The target was a SnoaL-like domain-containing protein with the sequence: MNEDHPAVRAGRASQAAASGHDKEAWLDLFAEDGVVEDPVGPSGFDPEGKGHHGREEIAAFYDKTIGVAESLEFRFGDGFACGNEVAFTGLIRTSIGGHIIDAEGVFTYKVDDAGKIVALRAFWEVDRAMATARPA

The starting binder was an antibody Fv with the sequence: VH: QVQLVQSGAEVKKPGSSVKVSCKASGYTSNSYISSWVRQAPGQGLEYLGYIILVNGVANYNDKFKGRVTITADKSTSTAYMELSSLRSEDTAVYYCARNDILNYYEDSFVWGQGTMVTVSS VL: DVVMTQSPLSLPVTLGQPASISCRSSQSLLNGNGNSSLYWFQQRPGQSPRRLIYKASNRFSGVPDRFSGSGSGTDFTLKISRVEAEDVGVYYCMQALKAIYTFGQGTKLEIK

Predicted structure:
Amino acid sequence: MNEDHPAVRAGRASQAAASGHDKEAWLDLFAEDGVVEDPVGPSGFDPEGKGHHGREEIAAFYDKTIGVAESLEFRFGDGFACGNEVAFTGLIRTSIGGHIIDAEGVFTYKVDDAGKIVALRAFWEVDRAMATARPA
Amino acid sequence: QVQLVQSGAEVKKPGSSVKVSCKASGYTSNSYISSWVRQAPGQGLEYLGYIILVNGVANYNDKFKGRVTITADKSTSTAYMELSSLRSEDTAVYYCARNDILNYYEDSFVWGQGTMVTVSS
Amino acid sequence: DVVMTQSPLSLPVTLGQPASISCRSSQSLLNGNGNSSLYWFQQRPGQSPRRLIYKASNRFSGVPDRFSGSGSGTDFTLKISRVEAEDVGVYYCMQALKAIYTFGQGTKLEIK
Repeated sequence: MNEDHPAVRAGRASQAAASGHDKEAWLDLFAEDGVVEDPVGPSGFDPEGKGHHGREEIAAFYDKTIGVAESLEFRFGDGFACGNEVAFTGLIRTSIGGHIIDAEGVFTYKVDDAGKIVALRAFWEVDRAMATARPA
Repeated sequence: QVQLVQSGAEVKKPGSSVKVSCKASGYTSNSYISSWVRQAPGQGLEYLGYIILVNGVANYNDKFKGRVTITADKSTSTAYMELSSLRSEDTAVYYCARNDILNYYEDSFVWGQGTMVTVSS
Repeated sequence: DVVMTQSPLSLPVTLGQPASISCRSSQSLLNGNGNSSLYWFQQRPGQSPRRLIYKASNRFSGVPDRFSGSGSGTDFTLKISRVEAEDVGVYYCMQALKAIYTFGQGTKLEIK
């Protein structure tokens, strides 16, 4: 994996800021018109499946997810970088409400010429993740 | 929008068991646990345990371990709590509650109406 | 077990006066994100518990702003700035850091 690839660097920065609960550092990684879909499609986080667009909506997503998670651990394998994008496979291990949950899936980042994230798209299934839930 | 409706009041003899149901409607998420809490007359709230609906894994307060069984039916969005070897001290209102462990706070800690269980000889 | 201790257990208040309820945890409720996993509930006479506060200081939707929570770690406070007749009932704190969750003993608020 090319660790110097702009999308790989942006993905790793996003993972580090999320694990560190550094909201401003995380938001600053996004382009002004950036979008977060996590998970992609309709969900409790995004009932209409339209994504979270721009800083205000992405900040609200942070507050409802990363901001309330007790801890997050990114257990990703190699990233597959193509063009201005990267796809990681693996899982995000979250501790929340006295439980551990593993969200296994595919996590993609697309960047602009300045290396800012224009799209973060996370492919994971809530039912599969919840099936892993256990006491912390 | 989420509503929890519990089964009706029960009167039981010591040594028997009781099973209380809790049906959810207006439910929009697969990420909740169904909790069970009781309240004896004039007393405080006491947590019995919970079940994760998706995988059926239940966990219990050690005080009640061996006497309480919590189960769920995903197809009907219904959780059940069964308490066995009933004693007069088990006379209480039994509540179900829902909390979303993926942290949809607007949908967390919604309570059922309660089910009165009276244990008397 | 995480033990939750409330004080006072009985709280008579004159209508329109402030009220303050203390909750203490036997161990820190701070989690990895720096928040405290502490809830407050209200139970009016003859009713189910009603959610008030999460993360020690955040009001649930529909909770009047006269209710406020504060504190961190082991010491927490619920305040009602001006008590109204509808506030009569029992107030409970609850820790949610460790499943199985545990409640304080309850504080009965009455109008004197």

The site comprised helical residues around Val68 and from Val126 to Thr132, strand residues including Glu70, His99 and Ile101, and nearby loops. Binder residues carry the prefix H: (heavy chain) or L: (light chain), target residues carry none, and numbering is sequential along each chain. All structures and changes in binding came from computation, not measurement.

## Mutant 1

The first mutant had tyrosine in place of both H:Asn30 and L:Asn33, methionine in place of H:Asn103 and valine in place of H:Tyr104. H:Asn30 had hydrogen-bonded to Asp127, and L:Asn33 to the backbone from Gly67 to Ala69; the others had made little contact.

Predicted affinity was about the same. H:Met103 reached Gly44 and Phe45, H:Val104 met Val68, and L:Tyr33 bonded to the Ala18 and Leu72 backbone. Losing the original hydrogen bonds may have offset these gains.

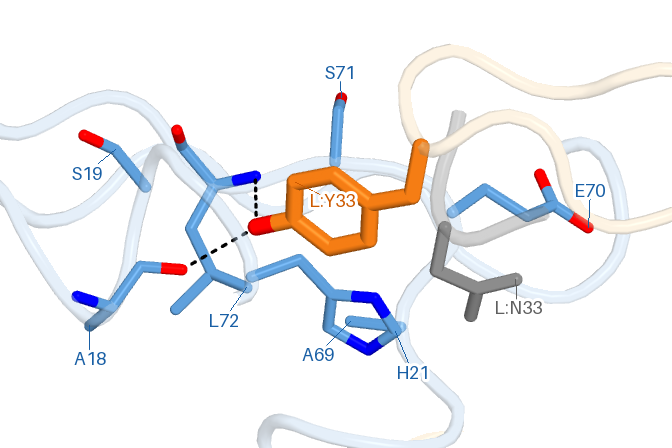
Tyrosine (orange) in place of L:Asn33 (gray), with target residues including Ala18, His21, Glu70 and Leu72 in blue. Only one of the repeated predictions is pictured each time, with dashes for its possible hydrogen bonds; a bond that most other predictions lack is treated as absent in the text.

## Mutant 2

Leucine was put in place of H:Asn30, the partner of Asp127, and asparagine in place of H:Ile101, which had rested against His99, Ile101 and Met130. Predicted affinity fell sharply, and no reliable binding mode emerged. A polar amide probably suited this largely nonpolar patch poorly, although neither replacement was tested alone.

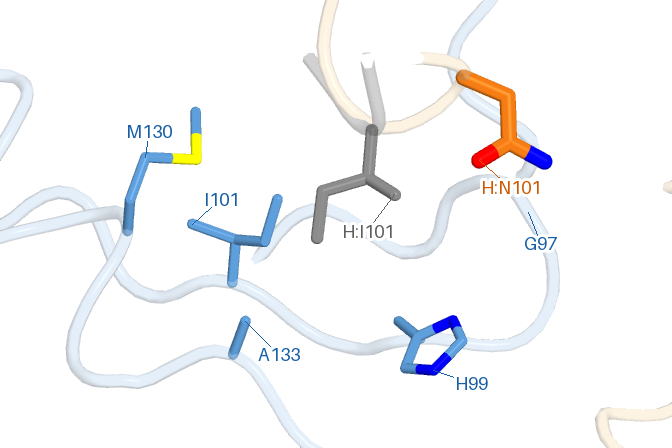
Asparagine in place of H:Ile101, near His99, Ile101 and Met130.

## Mutant 3

Histidine was tried in place of L:Tyr101, which had hydrogen-bonded to the Gly97 backbone. The mutant ranked about level with the start. Histidine made no lasting contact, suggesting that this bond contributed little.

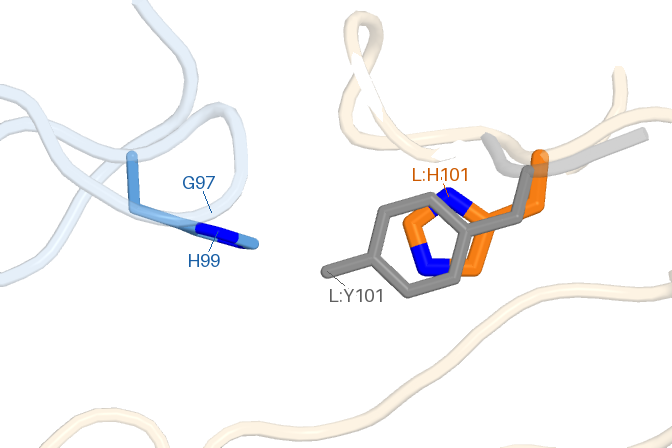
Histidine in place of L:Tyr101, with Gly97 and His99.

## Mutant 4

Phenylalanine stood in place of H:Tyr105, which had lacked a consistent target partner. Predicted affinity hardly moved. The ring now lay against Lys64 and Val68, but these contacts brought no evident benefit.

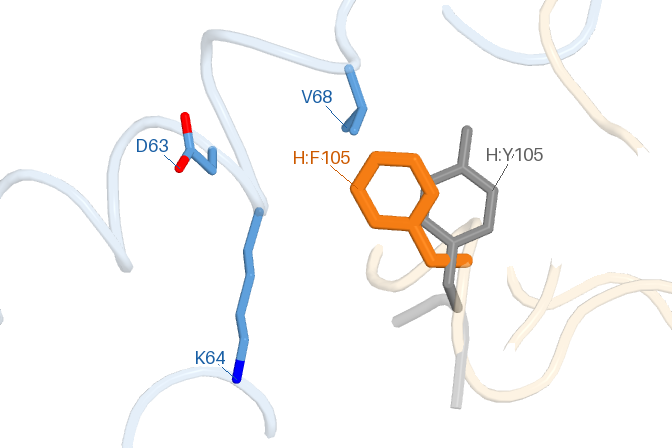
Phenylalanine in place of H:Tyr105, near Asp63, Lys64 and Val68.

## Mutant 5

This mutant had isoleucine in place of H:Ser31, which had touched Met130, and methionine in place of H:Asn55, which had hydrogen-bonded to the Ala131 and Ala133 backbone. It was predicted to bind far worse, and its placement on the target was uncertain. Methionine cannot reproduce the amide's bonds, and branched isoleucine may have fitted badly; either could have been responsible.

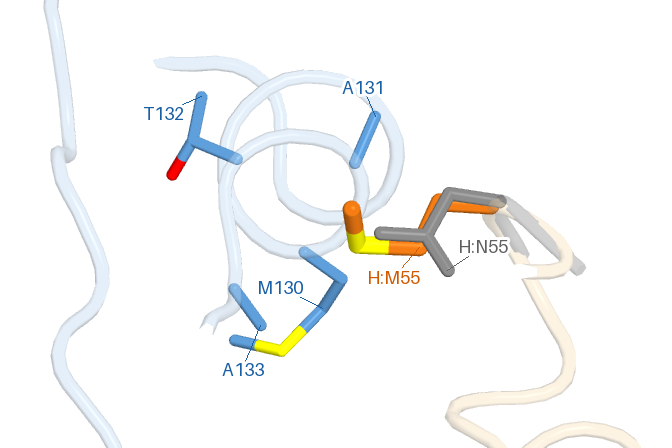
Methionine in place of H:Asn55, beside the stretch from Met130 to Ala133.

## Mutant 6

Histidine was put in place of H:Asn30, which had bonded to Asp127. Predicted affinity was essentially unchanged. Histidine, which can also donate a hydrogen bond, kept the interaction and apparently served equally well.

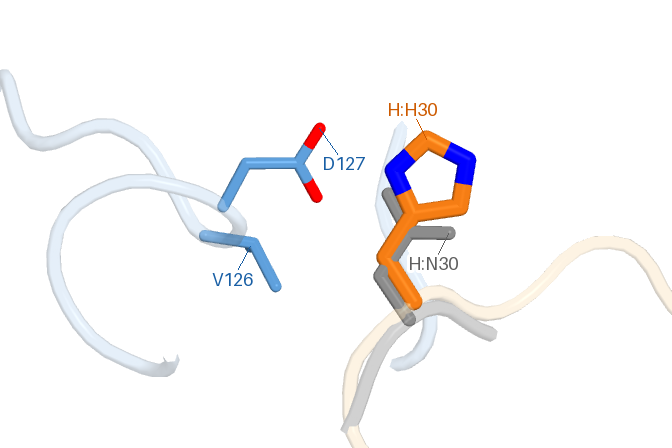
Histidine in place of H:Asn30, with Val126 and Asp127.

## Mutant 7

Methionine was tried in place of H:Tyr32, which had only grazed Met130. The ranking stayed about the same. Methionine found no regular partner, consistent with a peripheral position.

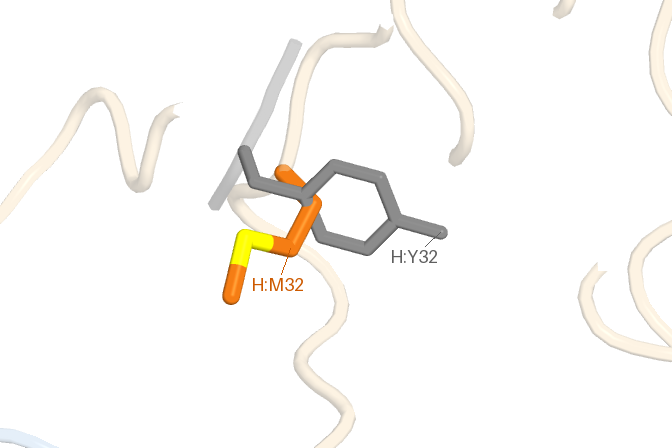
Methionine in place of H:Tyr32, with no target residue near enough to show.

## Mutant 8

Phenylalanine stood in place of L:Lys55, which had scarcely reached Val68. Predicted affinity rose, and this mutant became the running best. The ring settled against Val68, while L:Asn33 gained contact with Ala69. A nonpolar ring probably complemented the valine better than a charged, flexible chain had.

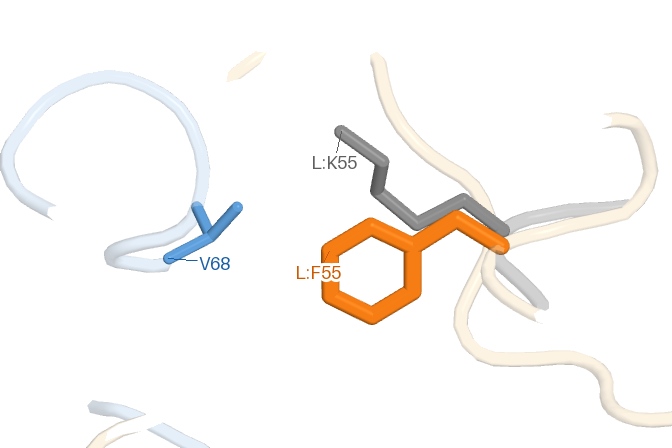
Phenylalanine in place of L:Lys55, beside Val68.

## Mutant 9

Glycine was put in place of L:Ser37, which had brushed Glu70. The mutant ranked alongside the running best. The marginal contact disappeared and seemed to have been dispensable.

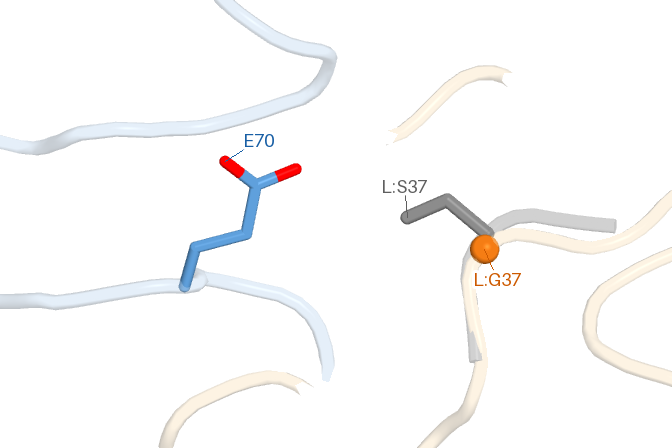
Glycine in place of L:Ser37, with Glu70.

## Mutant 10

This mutant combined glutamine in place of H:Asn30, threonine in place of H:Ile52, arginine in place of H:Ile101 and phenylalanine in place of L:Asn35. The old residues had contacted, respectively, Asp127, Ala133, the patch around Ile101 and the Gly67 backbone.

Predicted affinity was far lower, and the complex could not be modelled with confidence. As in mutant 2, a polar replacement for H:Ile101 was a plausible cause, though the other three could have contributed.

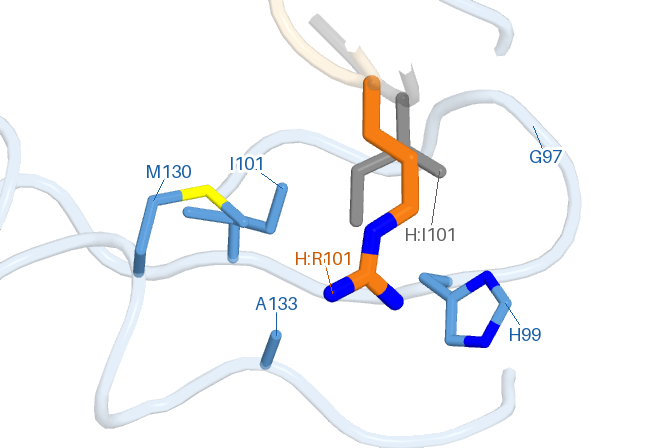
Arginine in place of H:Ile101, near His99, Ile101 and Met130.

## Mutant 11

Glycine stood in place of H:Ser31, tyrosine in place of H:Asn55, alanine in place of L:Gly32 and valine in place of L:Tyr101. The serine had touched Met130, and the others had bonded to the target backbone: asparagine at Ala131 and Ala133, glycine at Glu70 and tyrosine at Gly97.

The mutant ranked far lower and yielded no dependable structure. Like mutant 5, it lacked H:Asn55, which implicated that amide without isolating it.

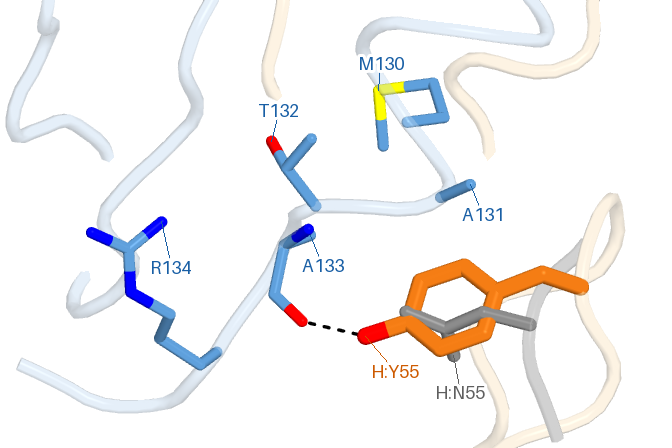
Tyrosine in place of H:Asn55, beside the stretch from Met130 to Arg134.

## Mutant 12

Leucine was tried in place of L:Asn33, which had touched His21 and bonded to the backbone of Gly67, Val68 and Ala69. Predicted affinity fell. Leucine contacted His21, Ile66 and Gly67 without those bonds, and a new bond from L:Asn31 to the Val68 backbone apparently did not compensate. Tyrosine may have been tolerated in mutant 1 because it formed backbone bonds of its own.

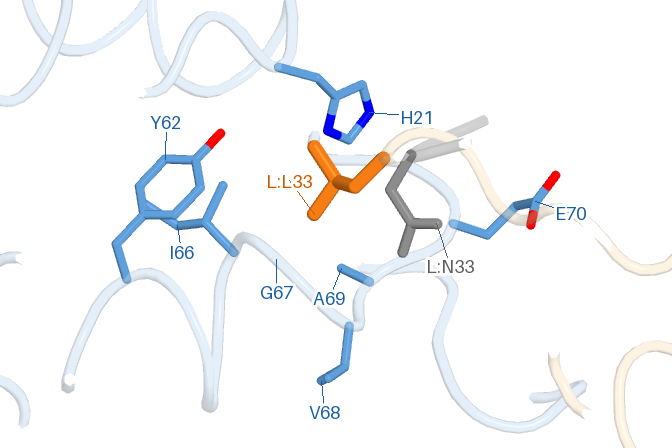
Leucine in place of L:Asn33, with His21 and the stretch from Ile66 to Glu70.

## Mutant 13

Arginine was put in place of H:Ser31, leucine in place of H:Tyr50, glycine in place of H:Asn55 and aspartate in place of L:Asn31. Their predecessors had engaged, in order, Met130, His99, the Ala131 and Ala133 backbone, and Glu70.

The mutant was predicted to bind worse. H:Arg31 still touched Met130, but H:Leu50 and H:Gly55 lacked the earlier hydrogen bonds, and L:Asp31 brought negative charge close to Glu70. Lost bonds and repulsion probably both mattered.

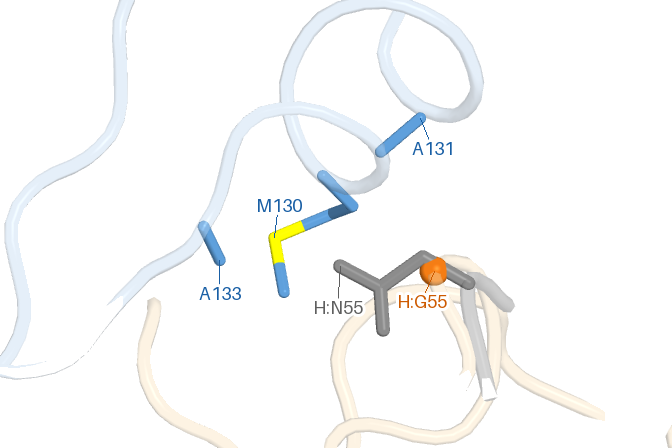
Glycine in place of H:Asn55, near Met130, Ala131 and Ala133.

## Mutant 14

Isoleucine stood in place of H:Val54, which had touched Met130, and valine in place of L:Asn31, which had touched Glu70. Predicted affinity was higher, and both replacements joined the running best.

H:Ile54 now also reached Asp127, and L:Val31 also reached Val68. Elsewhere, contacts formed with Pro135 and Gly97, L:Gly32 shifted its bond from Glu70 to Ala69, and L:Asn33 lost His21 and Gly67. Broader packing may explain the gain, which could not be assigned to either replacement alone.

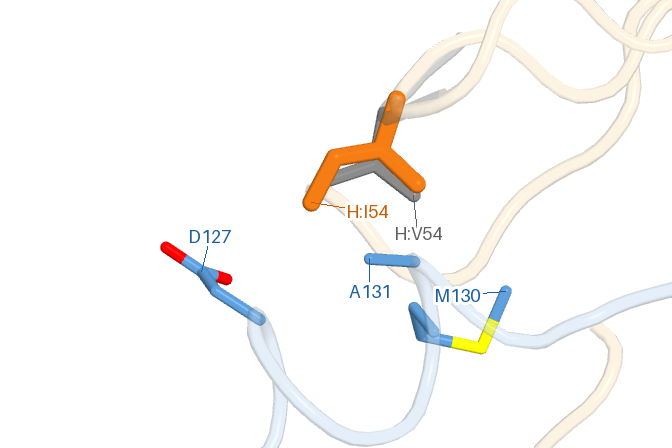
Isoleucine in place of H:Val54, with Asp127, Met130 and Ala131.

## Mutant 15

This mutant had tyrosine in place of H:Ser31, histidine in place of H:Ile52, leucine in place of H:Ile101 and lysine back in place of L:Phe55. The serine had touched Met130, both isoleucines had met His99 among other residues, and the phenylalanine had rested on Val68.

Predicted affinity rose, and all four were carried forward. H:Tyr31 spanned Val126, Asp127 and Met130 and took over the Asp127 hydrogen bond from H:Asn30, while H:His52 took over the His99 bond from H:Tyr50. H:Leu101 kept nonpolar contact with Ile101 and Met130. Together, the heavy-chain replacements apparently outweighed the loss of the phenylalanine's contact with Val68.

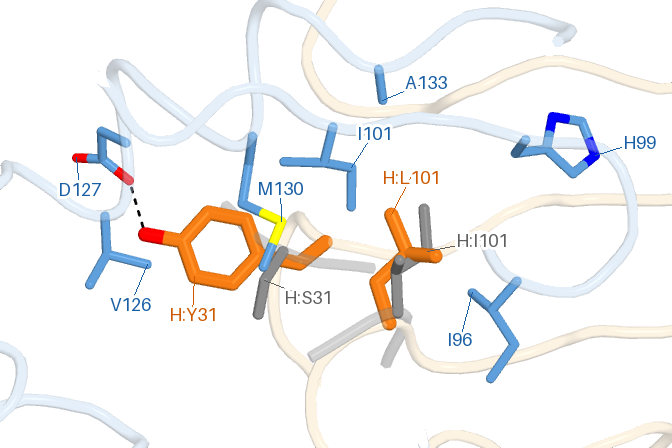
Leucine in place of H:Ile101 and tyrosine in place of H:Ser31, near His99, Ile101, Val126, Asp127 and Met130.

## Mutant 16

Methionine was tried in place of H:Tyr31, which had lain across Val126, Asp127 and Met130 and bonded to Asp127. The mutant ranked lower. Methionine touched the same residues but formed no hydrogen bond, suggesting that the hydroxyl, and perhaps the rigid ring, mattered.

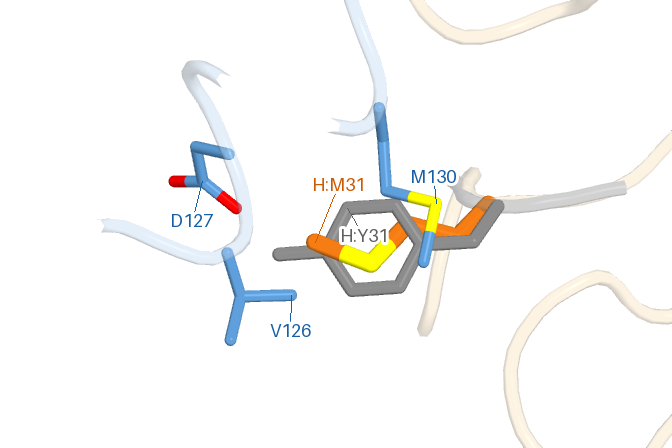
Methionine in place of H:Tyr31, with Val126, Asp127 and Met130.

## What the predictions favored

The best design overall was mutant 15, predicted to bind far better than the start: VH: QVQLVQSGAEVKKPGSSVKVSCKASGYTSNYYISSWVRQAPGQGLEYLGYIHLINGVANYNDKFKGRVTITADKSTSTAYMELSSLRSEDTAVYYCARNDLLNYYEDSFVWGQGTMVTVSS VL: DVVMTQSPLSLPVTLGQPASISCRSSQSLLVGNGNSSLYWFQQRPGQSPRRLIYKASNRFSGVPDRFSGSGSGTDFTLKISRVEAEDVGVYYCMQALKAIYTFGQGTKLEIK

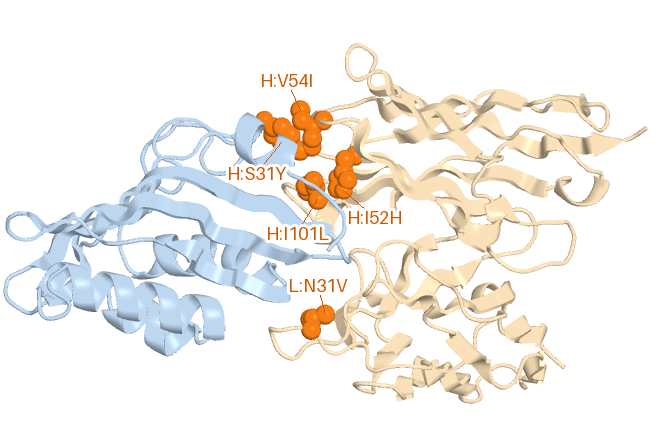
The final complex, with the target pale blue, the binder pale orange and side chains that differ from the start as orange spheres.

This design differed from the start at H:Tyr31, H:His52, H:Ile54, H:Leu101 and L:Val31. The predictions favored aliphatic side chains around Met130, supplied by H:Ile54, H:Leu101 and H:Leu102, flanked by rings able to hydrogen-bond: H:Tyr31 to Asp127 and, less certainly, H:His52 to His99. They also favored polar partners for the target's exposed backbone, namely H:Asn55 at Ala131 and Ala133 and L:Asn33 around Ala69. Nonpolar contact with Val68 accompanied gains with L:Phe55 and L:Val31, though not with H:Phe105.

The predictions disfavored leucine in place of L:Asn33 and methionine in place of H:Tyr31. On the weaker evidence of combined replacements, they also argued against a polar or charged residue at the position of H:Leu101, removal of the H:Asn55 amide, and negative charge beside Glu70.